# Designing an antibody Fv for a charged, helical patch on a *Mesorhizobium* protein

How do you grip a surface where greasy and charged side chains sit side by side? The target is a proton-conducting membrane transporter from *Mesorhizobium*, or possibly one domain of it:

Target sequence: MIGIGPVNEQKLHDLGVRTYAQIAAWTAADIKRIEDVLQFDGRIERERWIEQAKLLAAGDEKEFARRFPTAGTASNT

The site considered here is mostly helix, with a loop at G16 to T19. L15, V17, I34 and V37 invite hydrophobic contact, while D14, D30 and D36 carry negative charge and K11, R18 and R33 carry positive charge. A binder has to bury the first group without leaving the others badly matched.

The binder is an antibody Fv, numbered sequentially along each chain:

Starting VH and VL: VH: QVQLVQSGAELKKPGSSVKVSCKASGYTFTDYYMNWVKQAPGQGLEWIGRIDPEDGETHYNQDFKDKATLTVDKSTNTAYMELSSLRSEDTAVYYCARLGFLSLEDWGQGTLVTVSS VL: DIQMTQSPSTLSASVGDRVTITCKASENILKSLSWYQQKPGKAPKLLIYGAKYLATGVPSRFSGSGSGTDFTLTISSLQPDDFATYYCGQRFNTQITFGQGTKVEVK

Co-folded model of the target and the binder:
């Protein structure tokens, strides 16, 4: 996902978040609690984590690449 | 309802091993880490480690990495902790605990392991 | 490892008292702090997560506060059911660590 680096991925694993389906199921209240606990300051909404997770959980890689074209390419360039 | 039901109490001799089970129900077993916690008599809580039930990946407290081995059986929704080379200081209640949203939400009833010569 | 230090270790109180328990982390854990209640012979029960959020079914007389290194659990008016041992636990990194516990007992 765009915006998730190794540090934040480990923090999510430590919170018990293992799959894109879990992130895709977060409610607005869940997002507020996670951002409060981790002090993300609106990052989840700003970087569109829920939208990314829904596409990735569905296995819709073509639509994901269209909507988030820098997800894999930016890290390699 | 989430339930974690642990195996019964064990009386063991020094040098032997024990395998404690934790059968999960009421949720998708492979979606959540399973954790194990030690509580020696009259003492506080000490985290042993966690296992990902999906792929079996484990993380251990350094103090337990040569003592405890965590496994799962996905077909029976059961997590296991094996303690090896038992000593008297391994006498404790051992809990399994499911890592839910932001915390250890659900705990098993505990399993007393007593190591006595 | 992140060390968690609770105080006091033991607290004598009467029904109706306001009870305050503190927990200090050896380094900044943001708000990744939980409180657990344990009665003799029973498993721990989650009371509070994220420093201040009540777990489902926990009475509103329990509250939590704090961020960084200093955290507080408060019971606004102690009830007979609240005599127990309380633990804080951090979840900031892979290693979960607990405070040594605070026993709240009848005065």
């Amino acid at each position: 996902m765009i915006g998730i680096g190794p540090v934040n991925e480990q923090k999510l694993h430590d919170l018990g978040v293992r799959t894109y389906a879990q992130i895709a199921a977060w409610t607005a209240a869940d997002i507020k609690r996670i951002e409060d606990v981790l002090q993300f300051d609106g990052r989840i909404e700003r970087e569109r984590w829920i939208e990314q997770a829904k596409l990735l959980a569905a296995g819709d890689e073509k639509e994901f690449a269209r909507r988030f074209p820098t997800a894999g390419t930016a890290s390699n360039t | 309802q989430v339930q974690l039901v642990q195996s019964g109490a064990e009386l063991k001799k020094p040098g032997s091993s024990v395998k404690v089970s934790c059968k999960a129900s009421g949720y998708t077993f492979t979606d959540y880490y399973m954790n194990w916690v030690k509580q020696a008599p009259g003492q506080g809580l000490e985290w042993i480690g966690r296992i990902d039930p999906e792929d079996g990946e484990t993380h251990y407290n350094q103090d337990f990495k040569d003592k405890a081995t965590l496994t799962v059986d996905k077909s029976t929704n059961t997590a296991y902790m094996e303690l090896s080379s038992l000593r008297s200081e391994d006498t404790a209640v051992y809990y399994c605990a499911r890592l839910g949203f932001l915390s250890l939400e659900d705990w098993g009833q505990g399993t007393l392991v007593t190591v006595s010569s | 490892d992140i060390q968690m230090t609770q105080s006091p270790s033991t607290l004598s109180a009467s029904v109706g008292d306001r009870v305050t328990i503190t927990c200090k982390a050896s380094e900044n854990i943001l708000k990744s702090l939980s409180w657990y209640q344990q009665k003799p012979g029973k498993a721990p029960k989650l009371l509070i997560y994220g420093a201040k959020y009540l777990a489902t079914g926990v009475p509103s007389r329990f509250s939590g506060s704090g961020s960084g290194t200093d955290f507080t659990l408060t019971i606004s008016s102690l009830q007979p059911d609240d005599f127990a041992t309380y633990y804080c636990g951090q979840r900031f990194n892979t290693q979960i660590t607990f405070g040594q516990g605070t026993k709240v007992e009848v005065k």

Every structure and every binding outcome below is computed, not measured; whether any of these designs really binds is unknown. The model also cannot place the starting design confidently on the target, so the first rounds have no reliable "before" contacts.

## Round 1: VL Y53F and VL R91K

VL Y to F at position 53 (CDR-L2) and R to K at position 91 (CDR-L3), applied together to this binder, yield a predicted binder about equivalent to the best design so far, which stays unchanged. In the new model, F53 packs against target R33 and D36, and the K91 side chain hydrogen-bonds to the backbone of D14. Both edits are conservative: F keeps the ring but loses the hydroxyl, and K keeps the positive charge.

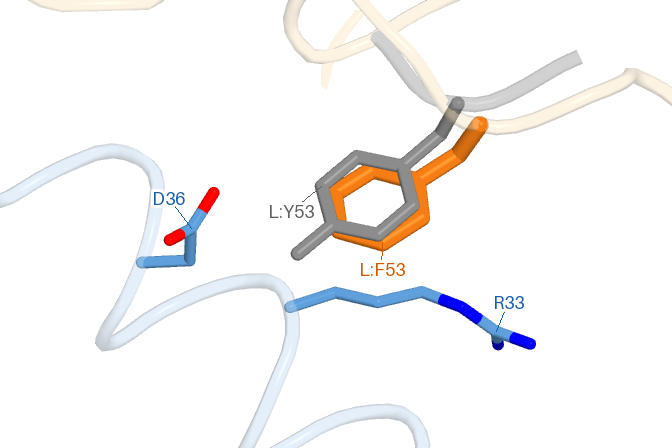
VL Y53F beside target R33 and D36, with the old side chain in gray, the new one in orange and the target's residues in blue. Here and below, any dashes link polar atoms that lie close in one sampled model; the text follows the consensus of the predictions, so the two can differ.

## Round 2: VH L102V and VL K52S

Predicted binding verdict, VH L to V at position 102 (CDR-H3) with VL K to S at position 52 (CDR-L2): worsened. Neither edit is kept. V is a shorter hydrophobic than L, and S gives up lysine's charge. Without a dependable pose before or after, the contacts cannot say which change matters.

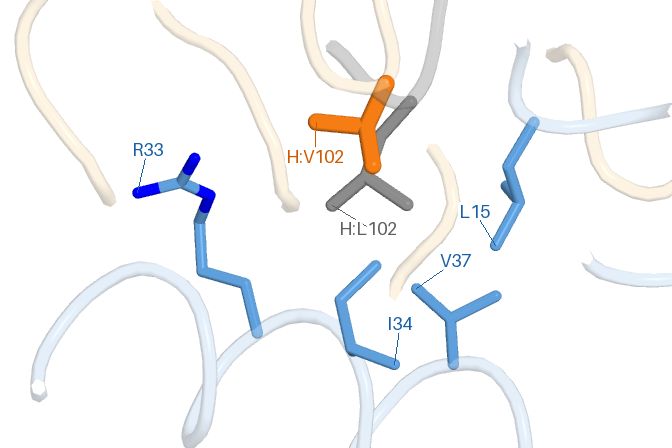
VH L102V, drawn with target L15, R33, I34 and V37.

## Round 3: VH Y33I and VH L99I

I'd call VH Y to I at position 33 (CDR-H1) plus L to I at position 99 (CDR-H3) roughly neutral for predicted binding, so the best design so far stands. The first edit trades an aromatic ring for a branched aliphatic chain; the second only reshapes a hydrophobic one. The model gives no trustworthy contacts to explain the tie.

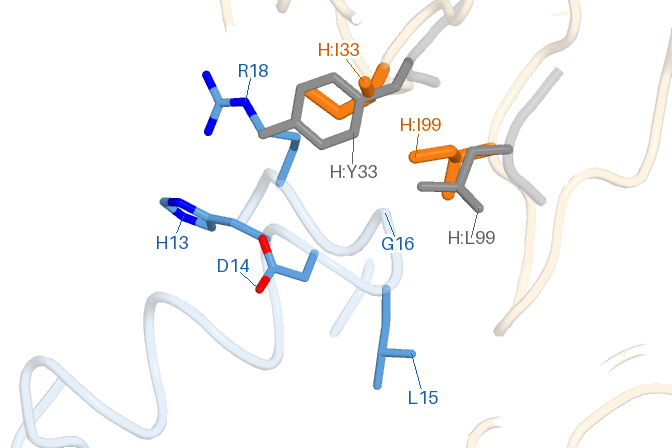
VH Y33I and L99I, drawn with target H13, D14, L15, G16 and R18.

## Round 4: VH Y33N and VH L99R

Put simply, VH Y to N at position 33 with L to R at position 99 makes this binder stick less tightly, by prediction. Both are dropped. The same two positions now carry polar and charged side chains in place of an aromatic and an aliphatic one. Lost hydrophobic character may contribute, but the pose is too uncertain to show it.

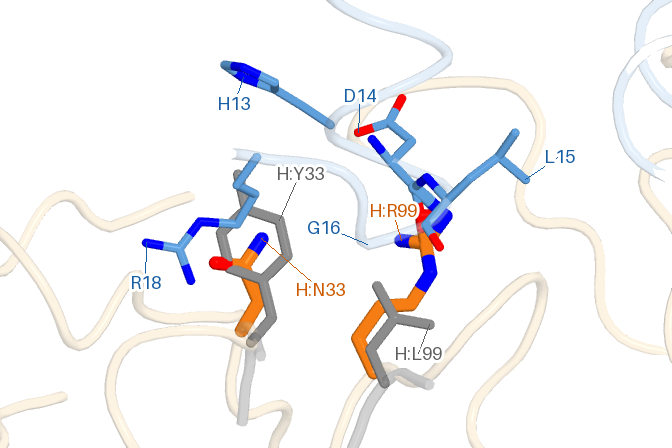
VH L99R and Y33N, drawn with target H13, D14, L15, G16 and R18.

## Round 5: VL N93R and VL T94Y

Computed VL N to R at position 93 and T to Y at position 94 (both CDR-L3) vs. the best design so far; outcome about flat for binding. The best design is unchanged. These are large substitutions, adding a positive charge and an aromatic ring, yet no reliable contacts emerge to account for the result.

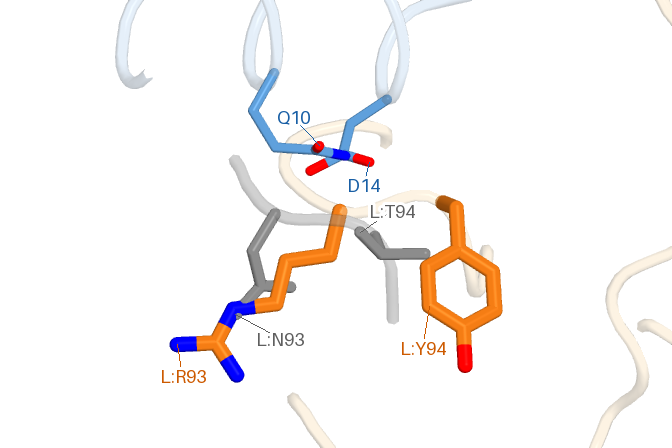
VL T94Y and N93R, drawn with target Q10 and D14.

## Round 6: VH R50N, E57D, G100W and L102V

When VH R50N and E57D (CDR-H2) and G100W and L102V (CDR-H3) are introduced into the best design so far, predicted binding to the target declines. None is carried forward. The set removes a positive charge, shortens an acid, puts a bulky ring where glycine was and trims a leucine. With four edits and no confident pose, the blame cannot be assigned.

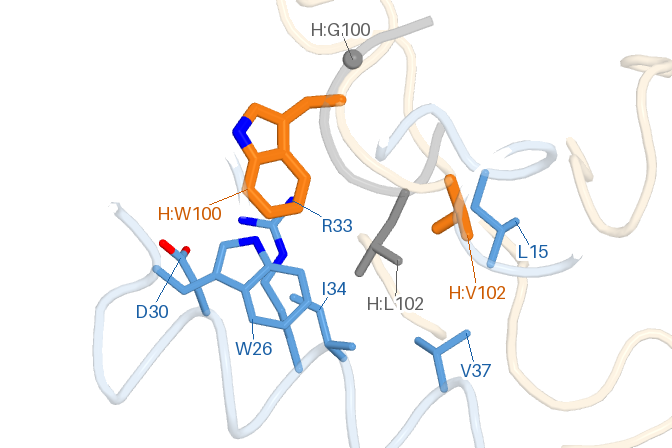
VH G100W and L102V, drawn with target L15, W26, D30, R33, I34 and V37.

## Round 7: VH Y32Q and VL S32A

VH Y to Q at position 32 (CDR-H1) and VL S to A at position 32 (CDR-L1), applied to this binder, yield a tighter predicted binder of the target. Both are kept, making this the new best design so far. A usable pose now appears: VH Q32 lightly touches target R18 and Q22, and VL A32 sits near L15 and V37. A small nonpolar side chain plausibly suits those hydrophobic neighbors, though the contacts are slight and the two edits are not separated.

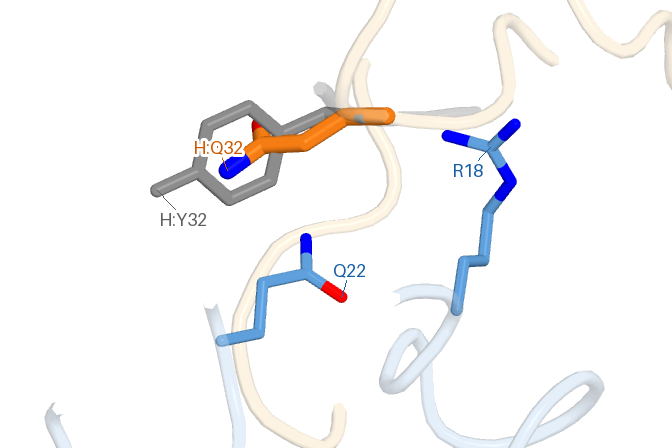
VH Y32Q beside target R18 and Q22.

## Round 8: VH L102M, VL K52R, VL F92Y and VL N93T

Predicted binding verdict, VH L102M with VL K52R, F92Y and N93T: improved. All four edits are carried forward. VH L102 already packs on target L15, R33 and I34; M102 keeps those contacts and its backbone pairing with L15, and adds V37. The VL edits largely preserve what was there: R52 keeps the salt bridge to D36, Y92 still packs on K11, and T93 still grazes D14. VL Y49 loses its packing on R33. Methionine's longer chain may explain the extra reach to V37, but the gain belongs to the group.

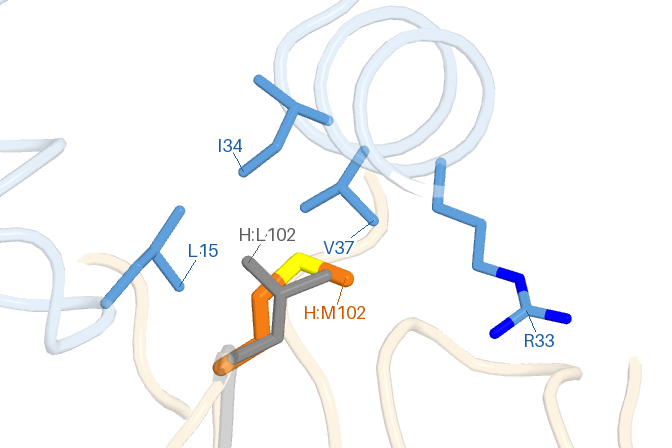
VH L102M among target L15, R33, I34 and V37.

## Round 9: VH D31Y, VH Y33S, VL R52K and VL R91F

I'd call VH D31Y and Y33S with VL R52K and R91F about neutral for predicted binding; none is adopted. VH Y31 newly packs on target T19, A21 and Q22 but loses the backbone hydrogen bond to R18. S33 is too small to keep Y33's packing on H13 and R18. In VL, K52 retains the salt bridge to D36, and F91 touches D14 and L15 as lightly as R91 did. Gains and losses may simply offset.

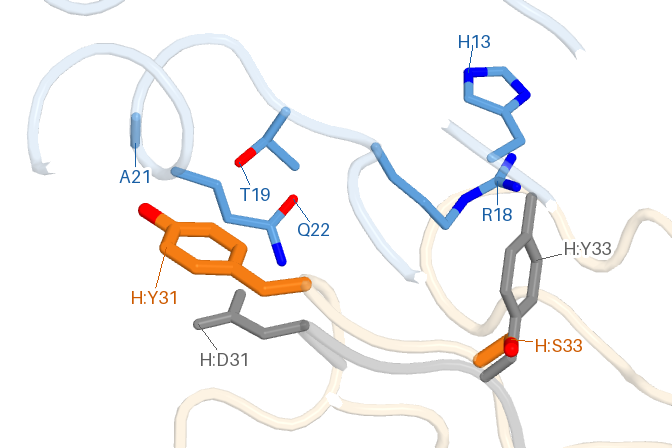
VH D31Y and Y33S, drawn with target H13, R18, T19, A21 and Q22.

## Round 10: VH L99N and VL Y53M

Put simply, VH L to N at position 99 with VL Y to M at position 53 makes this binder stick less tightly in the prediction. The best design so far stays. L99's packing on target G16 weakens to a light touch, and M53 still packs on R33 and D36 but cannot make tyrosine's hydrogen bond to D36. That lost polar contact is a plausible cost, though the edits came together.

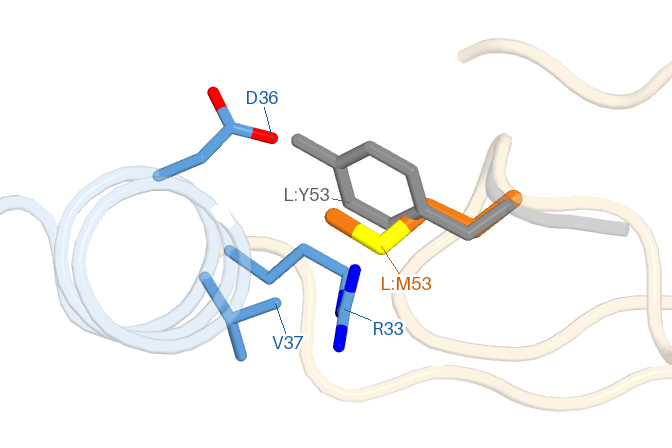
VL Y53M, drawn with target R33, D36 and V37.

## Round 11: VH Y33W, R50I, D52E and VL Y92D

Computed VH Y33W, R50I and D52E with VL Y92D vs. the best design so far; outcome strongly negative for binding. All four are discarded. Before the edits, Y33 packs on target H13 and R18, R50 and D52 form salt bridges with D14 and R18, and VL Y92 packs on K11. Afterwards the model has no confident placement at all. Isoleucine cannot replace R50's charge, which may be part of the loss, but no single edit can be singled out.

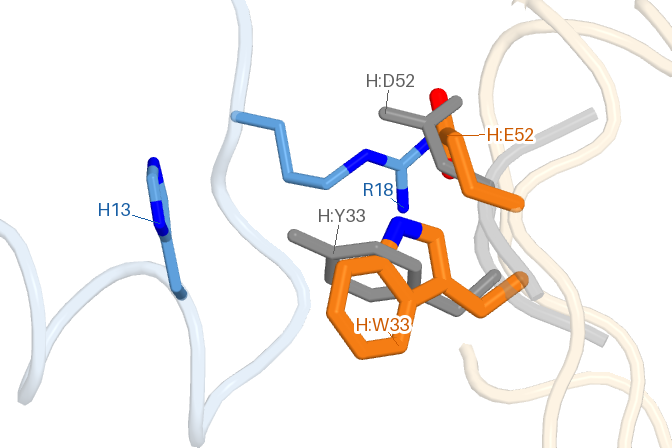
VH Y33W and D52E, drawn with target H13 and R18.

## Round 12: VH R50Y

When VH R to Y at position 50 is introduced into the best design so far, predicted binding to the target declines, and the edit is rejected. This one stands alone. R50's salt bridge with target D14 becomes a slight contact, since tyrosine is uncharged. Y33 and D52 pick up some new contacts nearby, but M102 loses its backbone pairing with L15. The likeliest reason is the missing positive charge opposite D14.

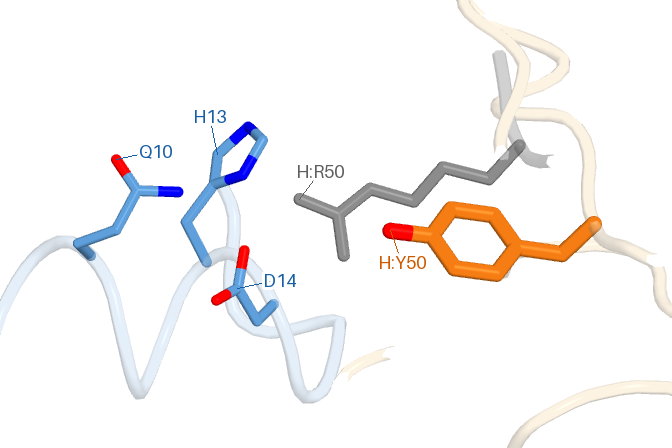
VH R50Y, drawn with target Q10, H13 and D14.

## Round 13: VH L99Q, VL A32V, VL R91Q and VL T93N

VH L99Q with VL A32V, R91Q and T93N, applied to this binder, yields a predicted binder about equivalent to the best design so far, which is retained. VH Q99 swaps packing on target G16 for a side-chain hydrogen bond to the backbone of D14. VL V32 packs more fully on L15 and V37, while Q91 and N93 make only light contacts. Elsewhere, M102 stops packing on R33, so the gains may be cancelled.

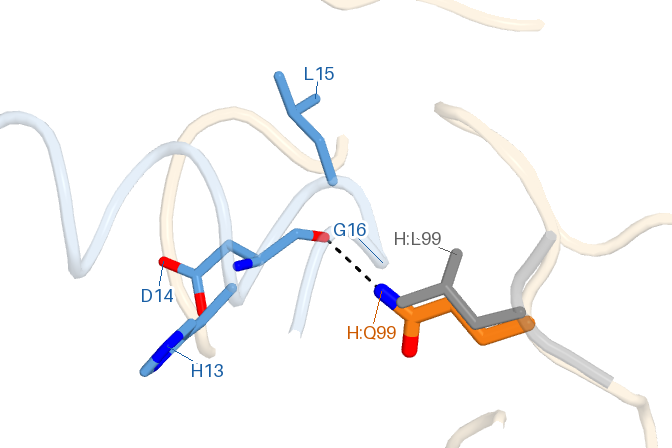
VH L99Q, drawn with target H13, D14, L15 and G16.

## Round 14: VH M102K

Predicted binding verdict, VH M to K at position 102: much worsened. The edit is not kept. M102 packs on target L15, R33, I34 and V37 and pairs with L15 through its backbone. K102 loses all of that and brings a positive charge close to R33. Like-charge repulsion, together with lost hydrophobic contact, is a reasonable explanation.

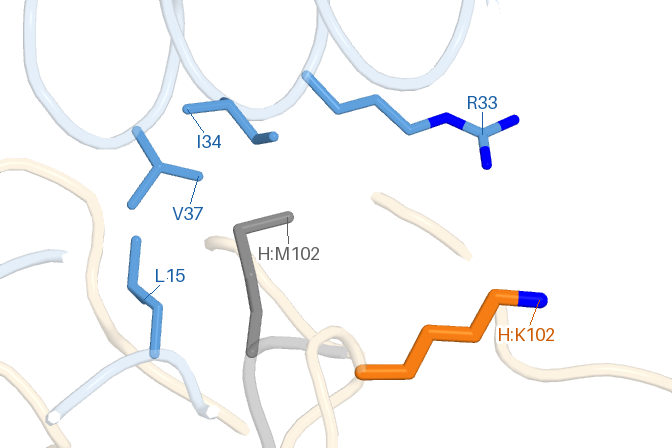
VH M102K, drawn with target L15, R33, I34 and V37.

## Round 15: VL R91L

I'd call VL R to L at position 91 a winner for predicted binding to the target, and it becomes the new best design so far. Its own contacts hardly change: R91 and L91 both lightly touch target D14 and L15. VH F101 also gains packing on V17. An uncharged, hydrophobic side chain may sit more comfortably beside L15, but the contacts do not fully explain the improvement.

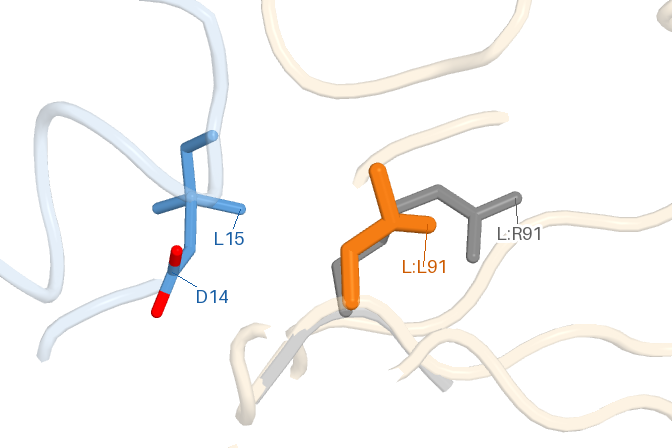
VL R91L beside target D14 and L15.

## The overall best design

The best design overall is the one from Round 15, carrying VH Y32Q and L102M with VL S32A, K52R, R91L, F92Y and N93T. It is predicted to bind far better than the start, with moderate confidence in its interface.

Final VH and VL: VH: QVQLVQSGAELKKPGSSVKVSCKASGYTFTDQYMNWVKQAPGQGLEWIGRIDPEDGETHYNQDFKDKATLTVDKSTNTAYMELSSLRSEDTAVYYCARLGFMSLEDWGQGTLVTVSS VL: DIQMTQSPSTLSASVGDRVTITCKASENILKALSWYQQKPGKAPKLLIYGARYLATGVPSRFSGSGSGTDFTLTISSLQPDDFATYYCGQLYTTQITFGQGTKVEVK

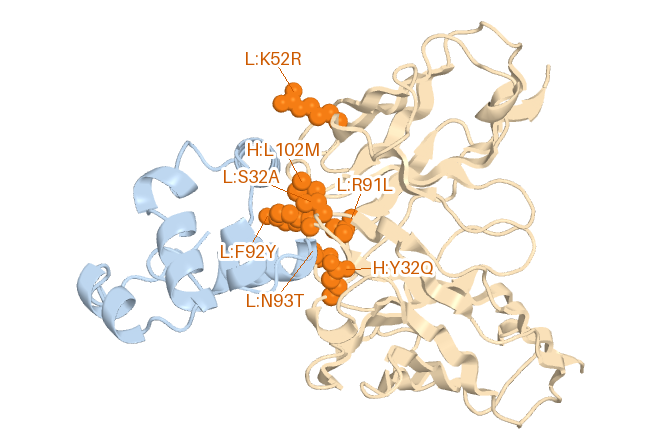
The whole final complex, with the target in pale blue, the binder in pale orange and the side chains that differ from the start as orange spheres.

## What this target wants from a binder

The predictions favor a hydrophobic center ringed by matched charges. At the center, VH 102 wants a long, uncharged, flexible side chain such as M to cover target L15, I34 and V37. Lysine there is strongly disfavored on its own, and valine appears only in sets that do worse. VH F101 adds packing on V17, W26, D30 and I34.

Around it, VH R50 should keep its positive charge facing D14: tyrosine alone is worse, and N and I both occur in losing sets. VH D52 pairs with R18. In VL, position 52 wants K or R to meet D36, K31 meets the same acid, and Y53 adds packing and a hydrogen bond there. An aromatic at VL 92 suits K11.

Other positions look more forgiving. VH 99 tolerates I or Q in combinations that hold level, while N and R fall in weaker ones. VH 33 gives mixed results, always alongside other edits, so Y is the cautious choice. VL 91 favors L, though the reason remains partly open. Above all, avoid placing positive charge near R33 or giving up the positive charge that faces D14.